The binder covers a mostly β-stranded surface of the sporulation protein YqfC from Lachnospiraceae, where tyrosines and aliphatic side chains lie beside a loop and several acidic groups. It is an antibody Fv, made of heavy-chain (HC) and light-chain (LC) variable domains. Nothing here has been assayed: the structures and all effects on binding are predictions.

Target: MKRKLGDFSGKLGDSLQIPKDLSYKEAVLTLTGSRELYIENYKCIRQYQDTCIILLSKRNKIQIEGKNLLILYYTDVEMKISGNINKILFL

Starting design: VH: QVQLQESGAELMKPGASVKLSCKTSGYTFSKYGMEWLKQRPGHGLEWVGEILPGAGFTKYNEKFKGRATFTADTSSNMAYMQLSSLTTEDSAIYYCARLETYYSNYIAYWGQGTSVTVSS VL: DIVMTQSPSSLSVSAGEKVTLSCKSSQSILRTRRGAYFLAWYQQKPGQAPKLLIYGASNRASGVPDRFTGSGSGTDFTLTISSVQAEDLAVYYCQNYYGMTLTFGAGTKLELK

Predicted starting complex, target first:
Amino acid sequence: MKRKLGDFSGKLGDSLQIPKDLSYKEAVLTLTGSRELYIENYKCIRQYQDTCIILLSKRNKIQIEGKNLLILYYTDVEMKISGNINKILFL
Amino acid sequence: QVQLQESGAELMKPGASVKLSCKTSGYTFSKYGMEWLKQRPGHGLEWVGEILPGAGFTKYNEKFKGRATFTADTSSNMAYMQLSSLTTEDSAIYYCARLETYYSNYIAYWGQGTSVTVSS
Amino acid sequence: DIVMTQSPSSLSVSAGEKVTLSCKSSQSILRTRRGAYFLAWYQQKPGQAPKLLIYGASNRASGVPDRFTGSGSGTDFTLTISSVQAEDLAVYYCQNYYGMTLTFGAGTKLELK
Repeated sequence: MKRKLGDFSGKLGDSLQIPKDLSYKEAVLTLTGSRELYIENYKCIRQYQDTCIILLSKRNKIQIEGKNLLILYYTDVEMKISGNINKILFL
Repeated sequence: QVQLQESGAELMKPGASVKLSCKTSGYTFSKYGMEWLKQRPGHGLEWVGEILPGAGFTKYNEKFKGRATFTADTSSNMAYMQLSSLTTEDSAIYYCARLETYYSNYIAYWGQGTSVTVSS
Repeated sequence: DIVMTQSPSSLSVSAGEKVTLSCKSSQSILRTRRGAYFLAWYQQKPGQAPKLLIYGASNRASGVPDRFTGSGSGTDFTLTISSVQAEDLAVYYCQNYYGMTLTFGAGTKLELK
């Protein structure tokens, strides 16, 4: 398997692959109520809007829908989202 | 090598609008965000906002929201900032800048700065 | 909003002295759940764009001399220059990142006596 240290991915639609072992791990989503979502082992950010955030994971797209969605921080291994989270879809 | 080349100095009157440009080379323009910063003498660095050229995403510092507009032309590798309703407090050096990587949260590449002077 | 407070605002020192610059944030949100810090330091010499010195609170950027040391945690961070040299005369800025927003301190001006 080839890994690439990624450029700006997911935000531009045509993502580069992040060169690390995240491609083999399942995404882990931890909700605190409906106002905070902590995510581990995502591959990249596909789309970011205050009503919709789409992440890629090993198996699927993870589509987070809501209002006032804000990525508080992210690294190559973790992300924290705040806002009013209405739906999480696995596509 | 990554290069950010900004447009030349601007002399403006209060109430006018200015459009600054940042020409990029040495990297894939559509794959990185572009940061814009303001620096007035004695006031340090101030973040104006960010554009993600390929995604059409922008985020503005609330202080500049409604007056600053970011655009980009991916075919020419150009980023632009337009600032409207200028006052003398907008007299500053404006930088375009890029983060080191997609996942970094610090700036590694800076343009040379564009001086904007607003005077009556 | 997060406020980054730097002190002192300016400092005059002799070559060879040790200096410590302070950067404090208004909120304890600079550390991720896995312990990453979004605290950076920049050096800006007269007439030049800023240059990255420290990222992640304590990691030196490539080419930065090891006399520059970043440290701190929580809300309190420092930049230490172990033996100031003439080329270190500059304004130093700290920077935080949160909520897709970059926030800078007001800067500390370092001058040679």

Numbering is sequential along each chain. Binder residues carry HC or LC, and unprefixed residues belong to the target.

In the starting model, CDR-L1 lies over Tyr38, Tyr73 and Glu78, with LC Arg34 salt-bridged to Glu40. CDR-L3 pairs its backbone with Leu72 and sets LC Met100 among Tyr48, Ile71 and Tyr74. HC Phe57 also meets Tyr48, while CDR-H3 reaches the stretch from Tyr74 to Asp76. Each mutant is made from, and compared with, the best design so far.

Bearing HC S30T/G33P and LC T32N/R34Y, the binder is predicted to bind less strongly. The HC positions had no steady contact, but LC Thr32 hydrogen-bonded to Glu78, and tyrosine cannot reproduce the salt bridge of LC Arg34. The mutant cannot be placed reliably on the target, so the cause stays open and the starting design stands.

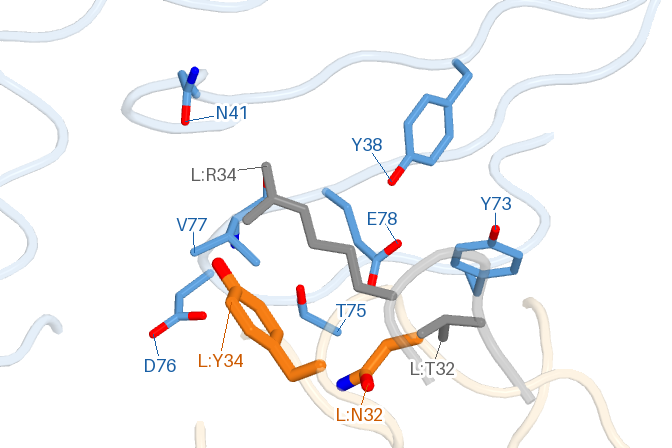
LC R34Y/T32N laid onto the earlier pose near Tyr73, Val77 and Glu78, with old side chains gray, new ones orange and target residues blue. Here and below, any dashes link polar atoms that lie close in one sampled model; the text counts only contacts that most of the models share.

With HC K31F/Y32L/L52D and LC M100V included, the binder is expected to underperform the starting design, again without a trustworthy pose. HC Leu52 rested against Phe8, an unpromising neighbour for a carboxylate, and valine lacks the reach of LC Met100. Either could contribute, and the set is dropped.

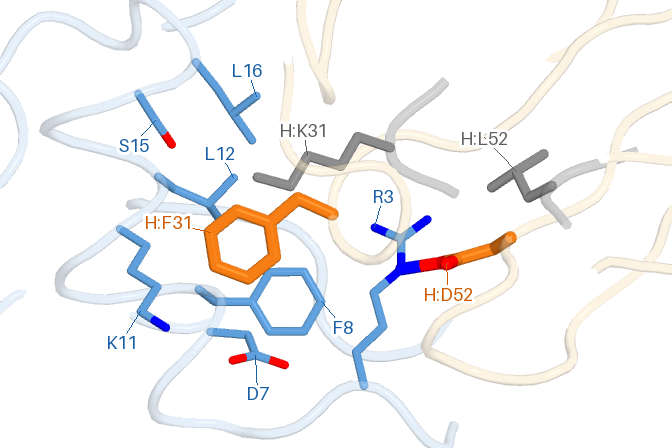
HC K31F/L52D near Phe8, Lys11 and Leu12.

In the model, HC S104T/N105Q with LC G99A appears to boost binding. HC Gln105 lies against Tyr74 and hydrogen-bonds to its backbone, where the shorter asparagine made no steady contact. LC Ala99 keeps the backbone bond to Leu72 and adds a methyl against Leu70, while HC Thr104 only grazes Thr75. The pose shifts, bringing HC Thr101 against Tyr74 and Thr75 and into a backbone bond with Asp76. The credit cannot be divided here, and all three substitutions are carried forward.

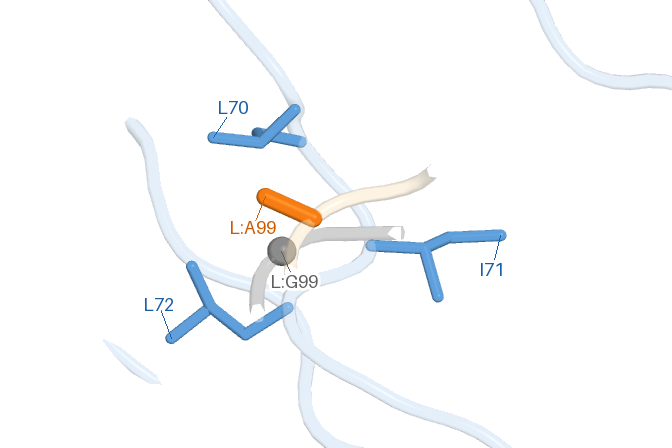
LC G99A beside Leu70, Ile71 and Leu72.

As for HC Y32N with LC T32V/Y55W, the binder ends up with far worse predicted binding. Lacking a hydroxyl, LC Val32 still touches Glu78 but cannot hydrogen-bond to it, and it leaves Tyr73. LC Trp55 finds Phe8, and HC Asn32 remains without a steady partner. The binder also moves, and HC Ala55 loses its contact with Gln47 and its backbone bond to Tyr48. These losses may together explain the drop, and nothing is kept.

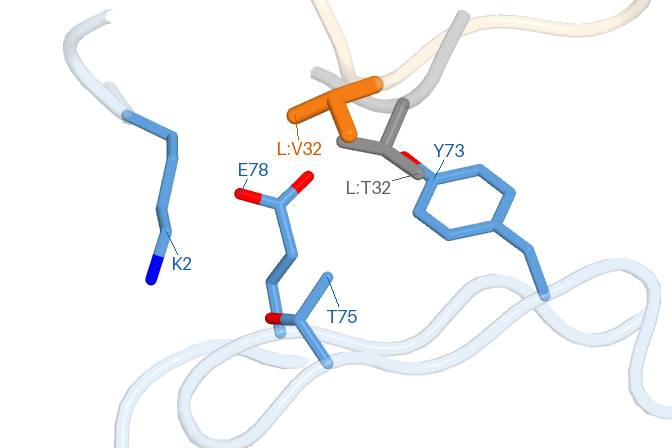
LC T32V near Tyr73, Thr75 and Glu78.

Introduced alone, LC M100L produces a large loss in computed binding. Methionine reached Tyr48, Ile71 and Tyr74, whereas leucine holds only Tyr48. In the shifted pose, HC Ala55 lets go of Gln47 and Tyr48, and HC Thr101 leaves Tyr74. In this background the flexible, unbranched chain seems to fit the hydrophobic patch better, so methionine stays.

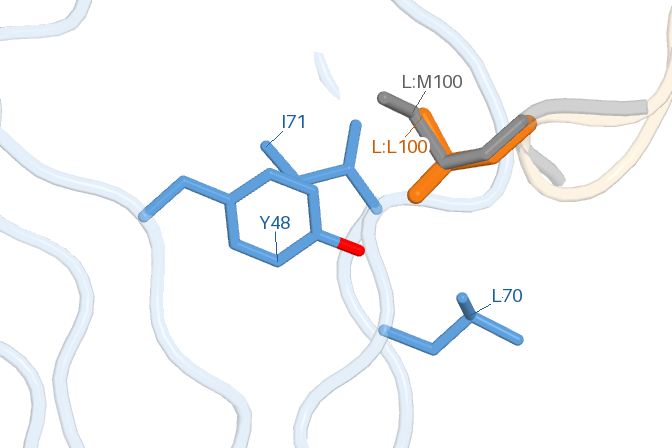
LC M100L near Tyr48, Leu70 and Ile71, with the old binder laid onto the new pose.

Against the target, the HC F57Y mutant is predicted to perform better than the best design so far, and it takes over. Either ring sits against Tyr48, and the added hydroxyl has no identified partner. The pose shifts, but the contacts do not explain the gain.

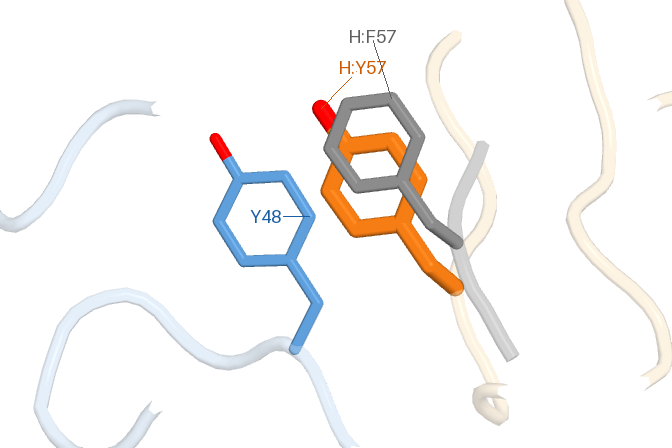
HC F57Y beside Tyr48.

Carrying HC L99T, the binder is modelled as binding much less strongly. The leucine only brushed Tyr74, and threonine makes no steady contact. Yet the pose changes, and HC Thr101 loses Tyr74, Thr75 and its backbone bond to Asp76, while new contacts form with Leu16, Pro19 and Cys44. I would infer that HC Leu99 supports the shape of CDR-H3, which a smaller, polar residue does poorly. Leucine is retained.

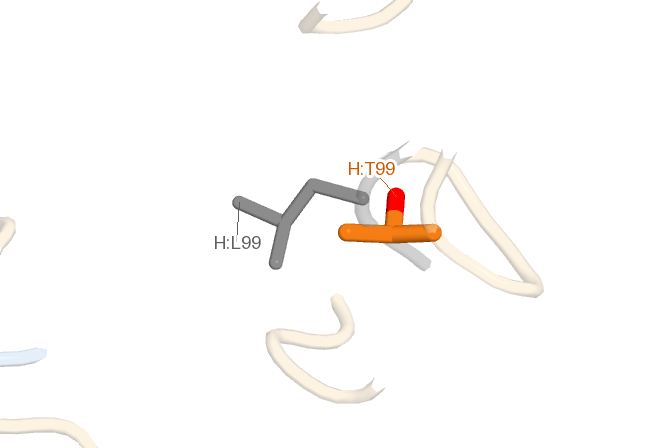
HC L99T, with the old binder laid onto the new pose and no target residue near enough to draw.

With HC Y102K in place, the binder is expected to outbind the best design so far. By now the tyrosine merely skims Leu5 and Asp76, and lysine also makes only light contact with Asp76. A positive charge suits that acidic neighbour, though no salt bridge is seen. As the pose adjusts, HC Thr101 gains a hydrogen bond to Asp76 and HC Gln105 meets Tyr73, while HC Ala55 loses its bond to Tyr48 and HC Glu100 comes close to the like-charged Asp76. The benefit may be indirect, and the lysine is adopted.

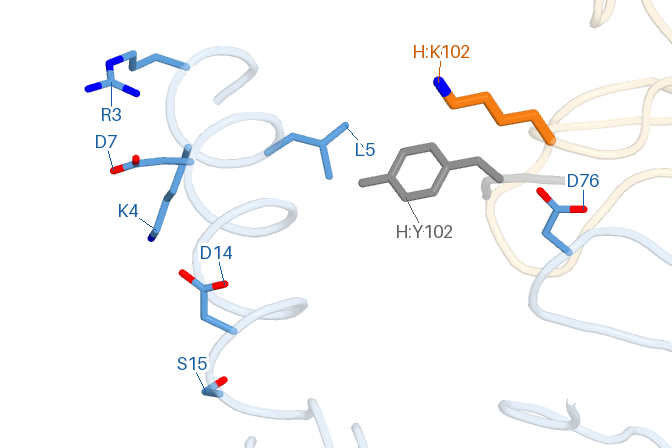
HC Y102K with Leu5, Asp7, Asp14 and Asp76 among the surrounding residues.

By the calculation, HC T104S appears to be neutral. Both side chains just reach Thr75, so the methyl seems to add little, even though a few contacts elsewhere rearrange. This suggests that position 104 was not the main source of the earlier three-substitution gain. Threonine stays.

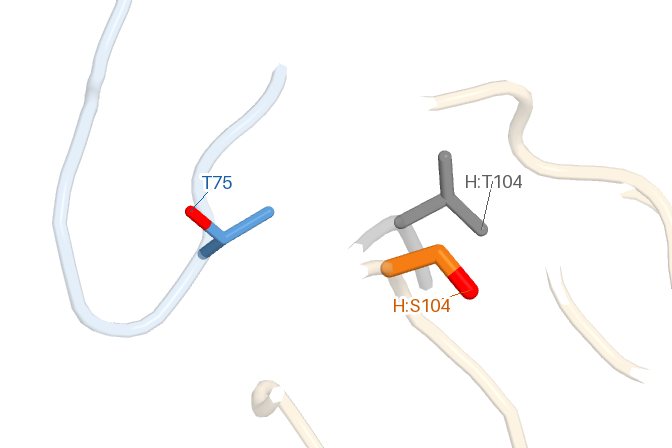
HC T104S beside Thr75.

As for LC M100L in the present background, the binder ends up with worse predicted binding. Leucine now holds Tyr48 and Ile71 but misses Tyr74. HC Gln105 also loses Tyr73, and LC Phe38 loses Thr75. The penalty is milder than before, but leucine again covers less of the patch and is not adopted.

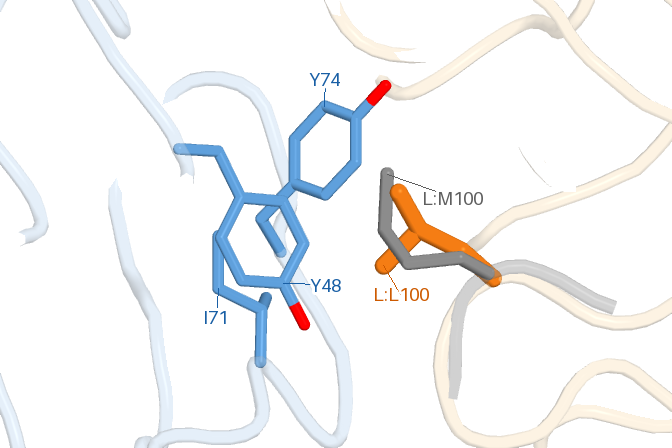
LC M100L among Tyr48, Ile71 and Tyr74.

Introduced together, HC Y57W/Y103R and LC T32V/R33L produce a large predicted loss in binding. Locally, little looks amiss. HC Trp57 keeps Tyr48, HC Arg103 grazes Thr75 and Asp76, and LC Val32 sits closer against Tyr73 and Glu78 than threonine did. LC Leu33 preserves the Tyr38 contact and the backbone bond to Glu78. Elsewhere, HC Thr101 loses a hydrogen bond to Asp76 and HC Gln105 leaves Tyr73, but the contacts hardly account for so large a drop. The set is discarded.

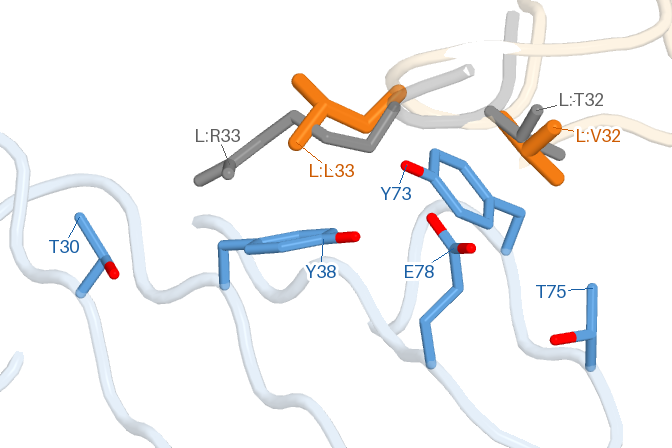
LC R33L/T32V near Tyr38, Tyr73 and Glu78.

Against the target, the mutant with HC Y103P and LC R31I/M100L is computed to perform worse than the best design so far. HC Pro103 is peripheral, like the tyrosine it replaces, and LC Ile31 gives up a faint contact with Tyr73. LC Leu100 holds Tyr48 and Tyr74 but not Ile71. The pose shifts, with HC Lys102 settling against Asp76 as HC Thr101 loses a hydrogen bond there. The leucine is a plausible contributor, given its showing alone, and this mutant is set aside.

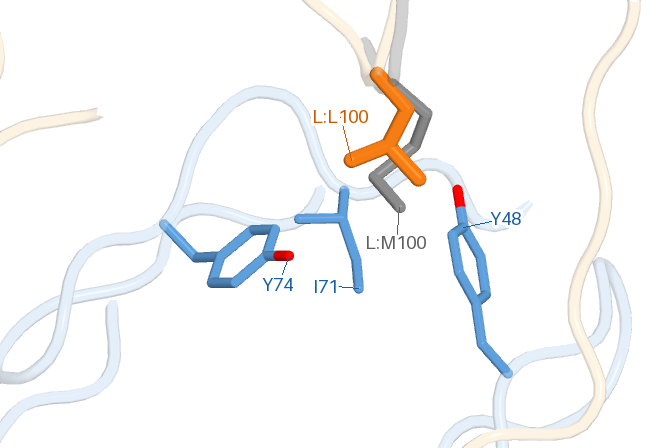
LC M100L with Tyr48, Ile71 and Tyr74.

Bearing HC Y103P and LC R31I/Y97I/M100L, the binder is predicted to bind more strongly, and all four are carried forward. Only LC Y97I separates this from the previous mutant, so it makes the difference in this combination, although neither tyrosine nor isoleucine there has a steady target contact. LC Leu100 still misses Ile71, but the pose now holds, and HC Ala55 regains its backbone bond to Tyr48. HC Lys102 rests against Asp76, LC Leu30 meets Tyr73, and HC Glu100 no longer crowds Asp76. Perhaps isoleucine changes how CDR-L3 sits against the neighbouring loops, letting the other substitutions be accommodated.

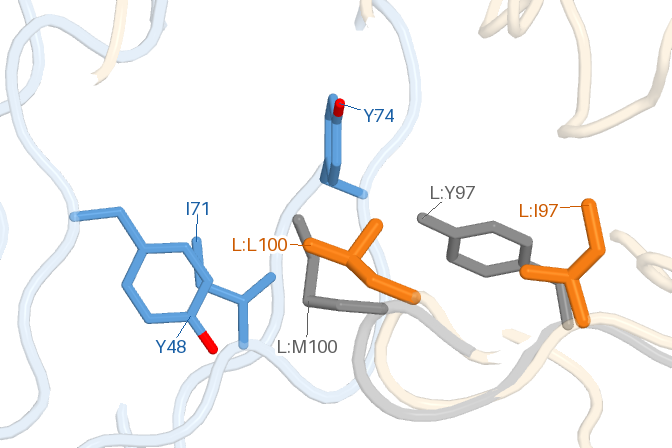
LC M100L/Y97I with Tyr48, Ile71 and Tyr74.

With HC Y57F included, the binder is expected to track the best design so far closely. The ring stays against Tyr48, so the hydroxyl looks dispensable here, and its earlier benefit probably depended on the background. Tyrosine remains.

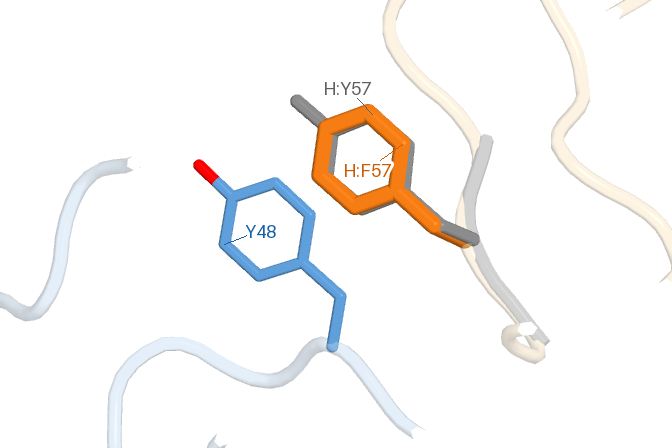
HC Y57F against Tyr48.

In the model, HC G54A appears to leave binding about the same. Glycine and alanine both sit at the fringe of Ile45 and Arg46, where there seems to be room for a methyl but little for it to bury. Glycine is kept.

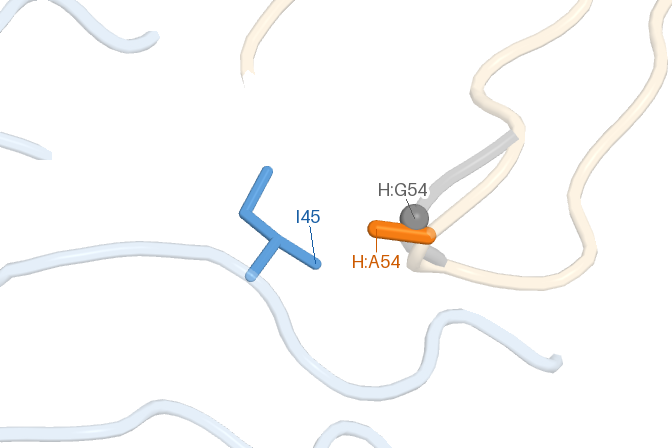
HC G54A near Ile45.

As for LC L100Q, predicted binding ends up about as good as before. Glutamine keeps Tyr74 and gives up Tyr48, while LC Tyr98 picks up Leu72, perhaps in compensation. The site evidently tolerates a polar side chain in this background, but leucine stays.

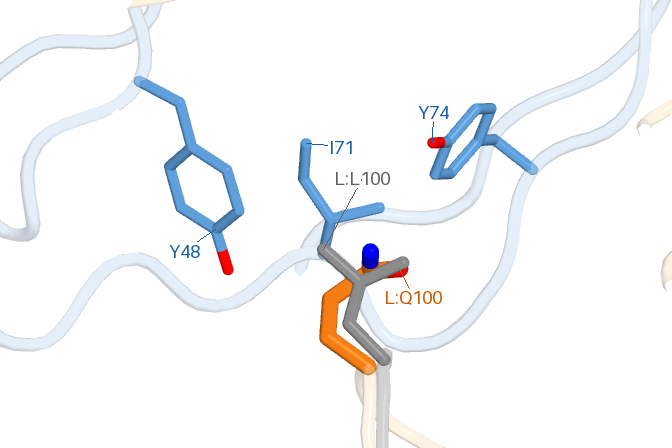
LC L100Q near Tyr48, Ile71 and Tyr74.

Introduced as a set, HC G54D and LC L30M/R34H/L100M produce no net change in computed binding. LC Met30 adds Leu72 to the Tyr73 contact, and LC Met100 recovers Ile71. On the other side, LC His34 forfeits the Glu40 salt bridge and only brushes Glu78. HC Asp54 stays peripheral, but its neighbour HC Ala55 loses Gln47 and Tyr48, and HC Gln105 loses its hydrogen bond to Tyr74. Extra hydrophobic contact may be offsetting the lost polar bonds, and the set is not adopted.

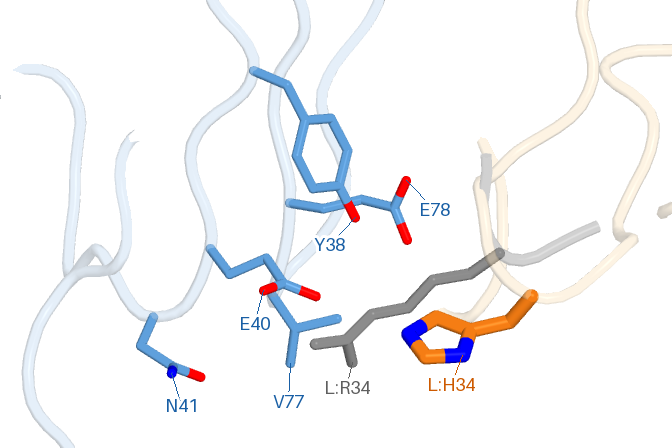
LC R34H near Glu40, Val77 and Glu78.

The best design overall carries HC F57Y/Y102K/Y103P/S104T/N105Q and LC R31I/Y97I/G99A/M100L. It is predicted to bind far better than the starting design, with a confidently modelled interface.

Final design: VH: QVQLQESGAELMKPGASVKLSCKTSGYTFSKYGMEWLKQRPGHGLEWVGEILPGAGYTKYNEKFKGRATFTADTSSNMAYMQLSSLTTEDSAIYYCARLETKPTQYIAYWGQGTSVTVSS VL: DIVMTQSPSSLSVSAGEKVTLSCKSSQSILITRRGAYFLAWYQQKPGQAPKLLIYGASNRASGVPDRFTGSGSGTDFTLTISSVQAEDLAVYYCQNIYALTLTFGAGTKLELK

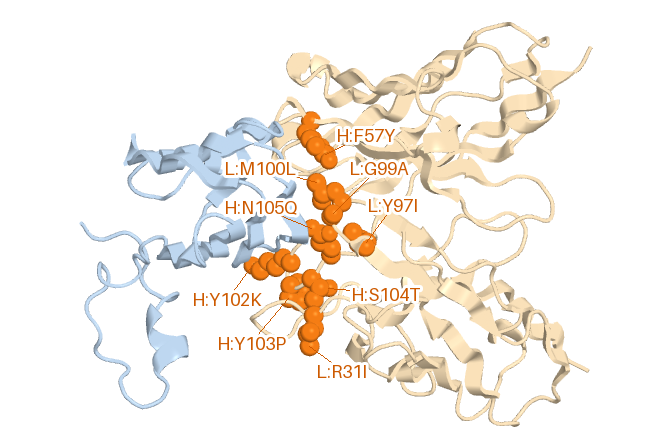
The whole final complex, target pale blue and binder pale orange, with side chains that differ from the start as orange spheres.

The predictions favor a binder that follows the target from Leu70 to Glu78, hydrogen-bonding to its backbone while covering its tyrosines. LC Ala99 pairs with Leu72, HC Thr101 with Asp76 and HC Ala55 with Tyr48, and the long amide side chain of HC Gln105 reaches the backbone of Tyr74. Tyr48 suits phenylalanine or tyrosine at HC 57, and Tyr73 is covered by LC Leu30, LC Thr32 and LC Phe38. At LC 100, methionine covers the hydrophobic patch most fully, while leucine and glutamine do comparably well in the later background containing LC Ile97.

Near the acidic residues, the favored design has lysine at HC 102, a hydroxyl at LC 32 and arginine at LC 34, though the last two were never changed alone and the salt bridge can be lost in an otherwise altered mutant at no net predicted cost. HC 54 and HC 104 tolerate small changes. The models argue against threonine in place of HC Leu99 and against LC M100L on its own, and they counsel caution with valine at LC 32, present in two large predicted losses. Positions with little target contact, such as HC 99 and LC 97, deserve particular care, probably because they set how the loops meet this surface.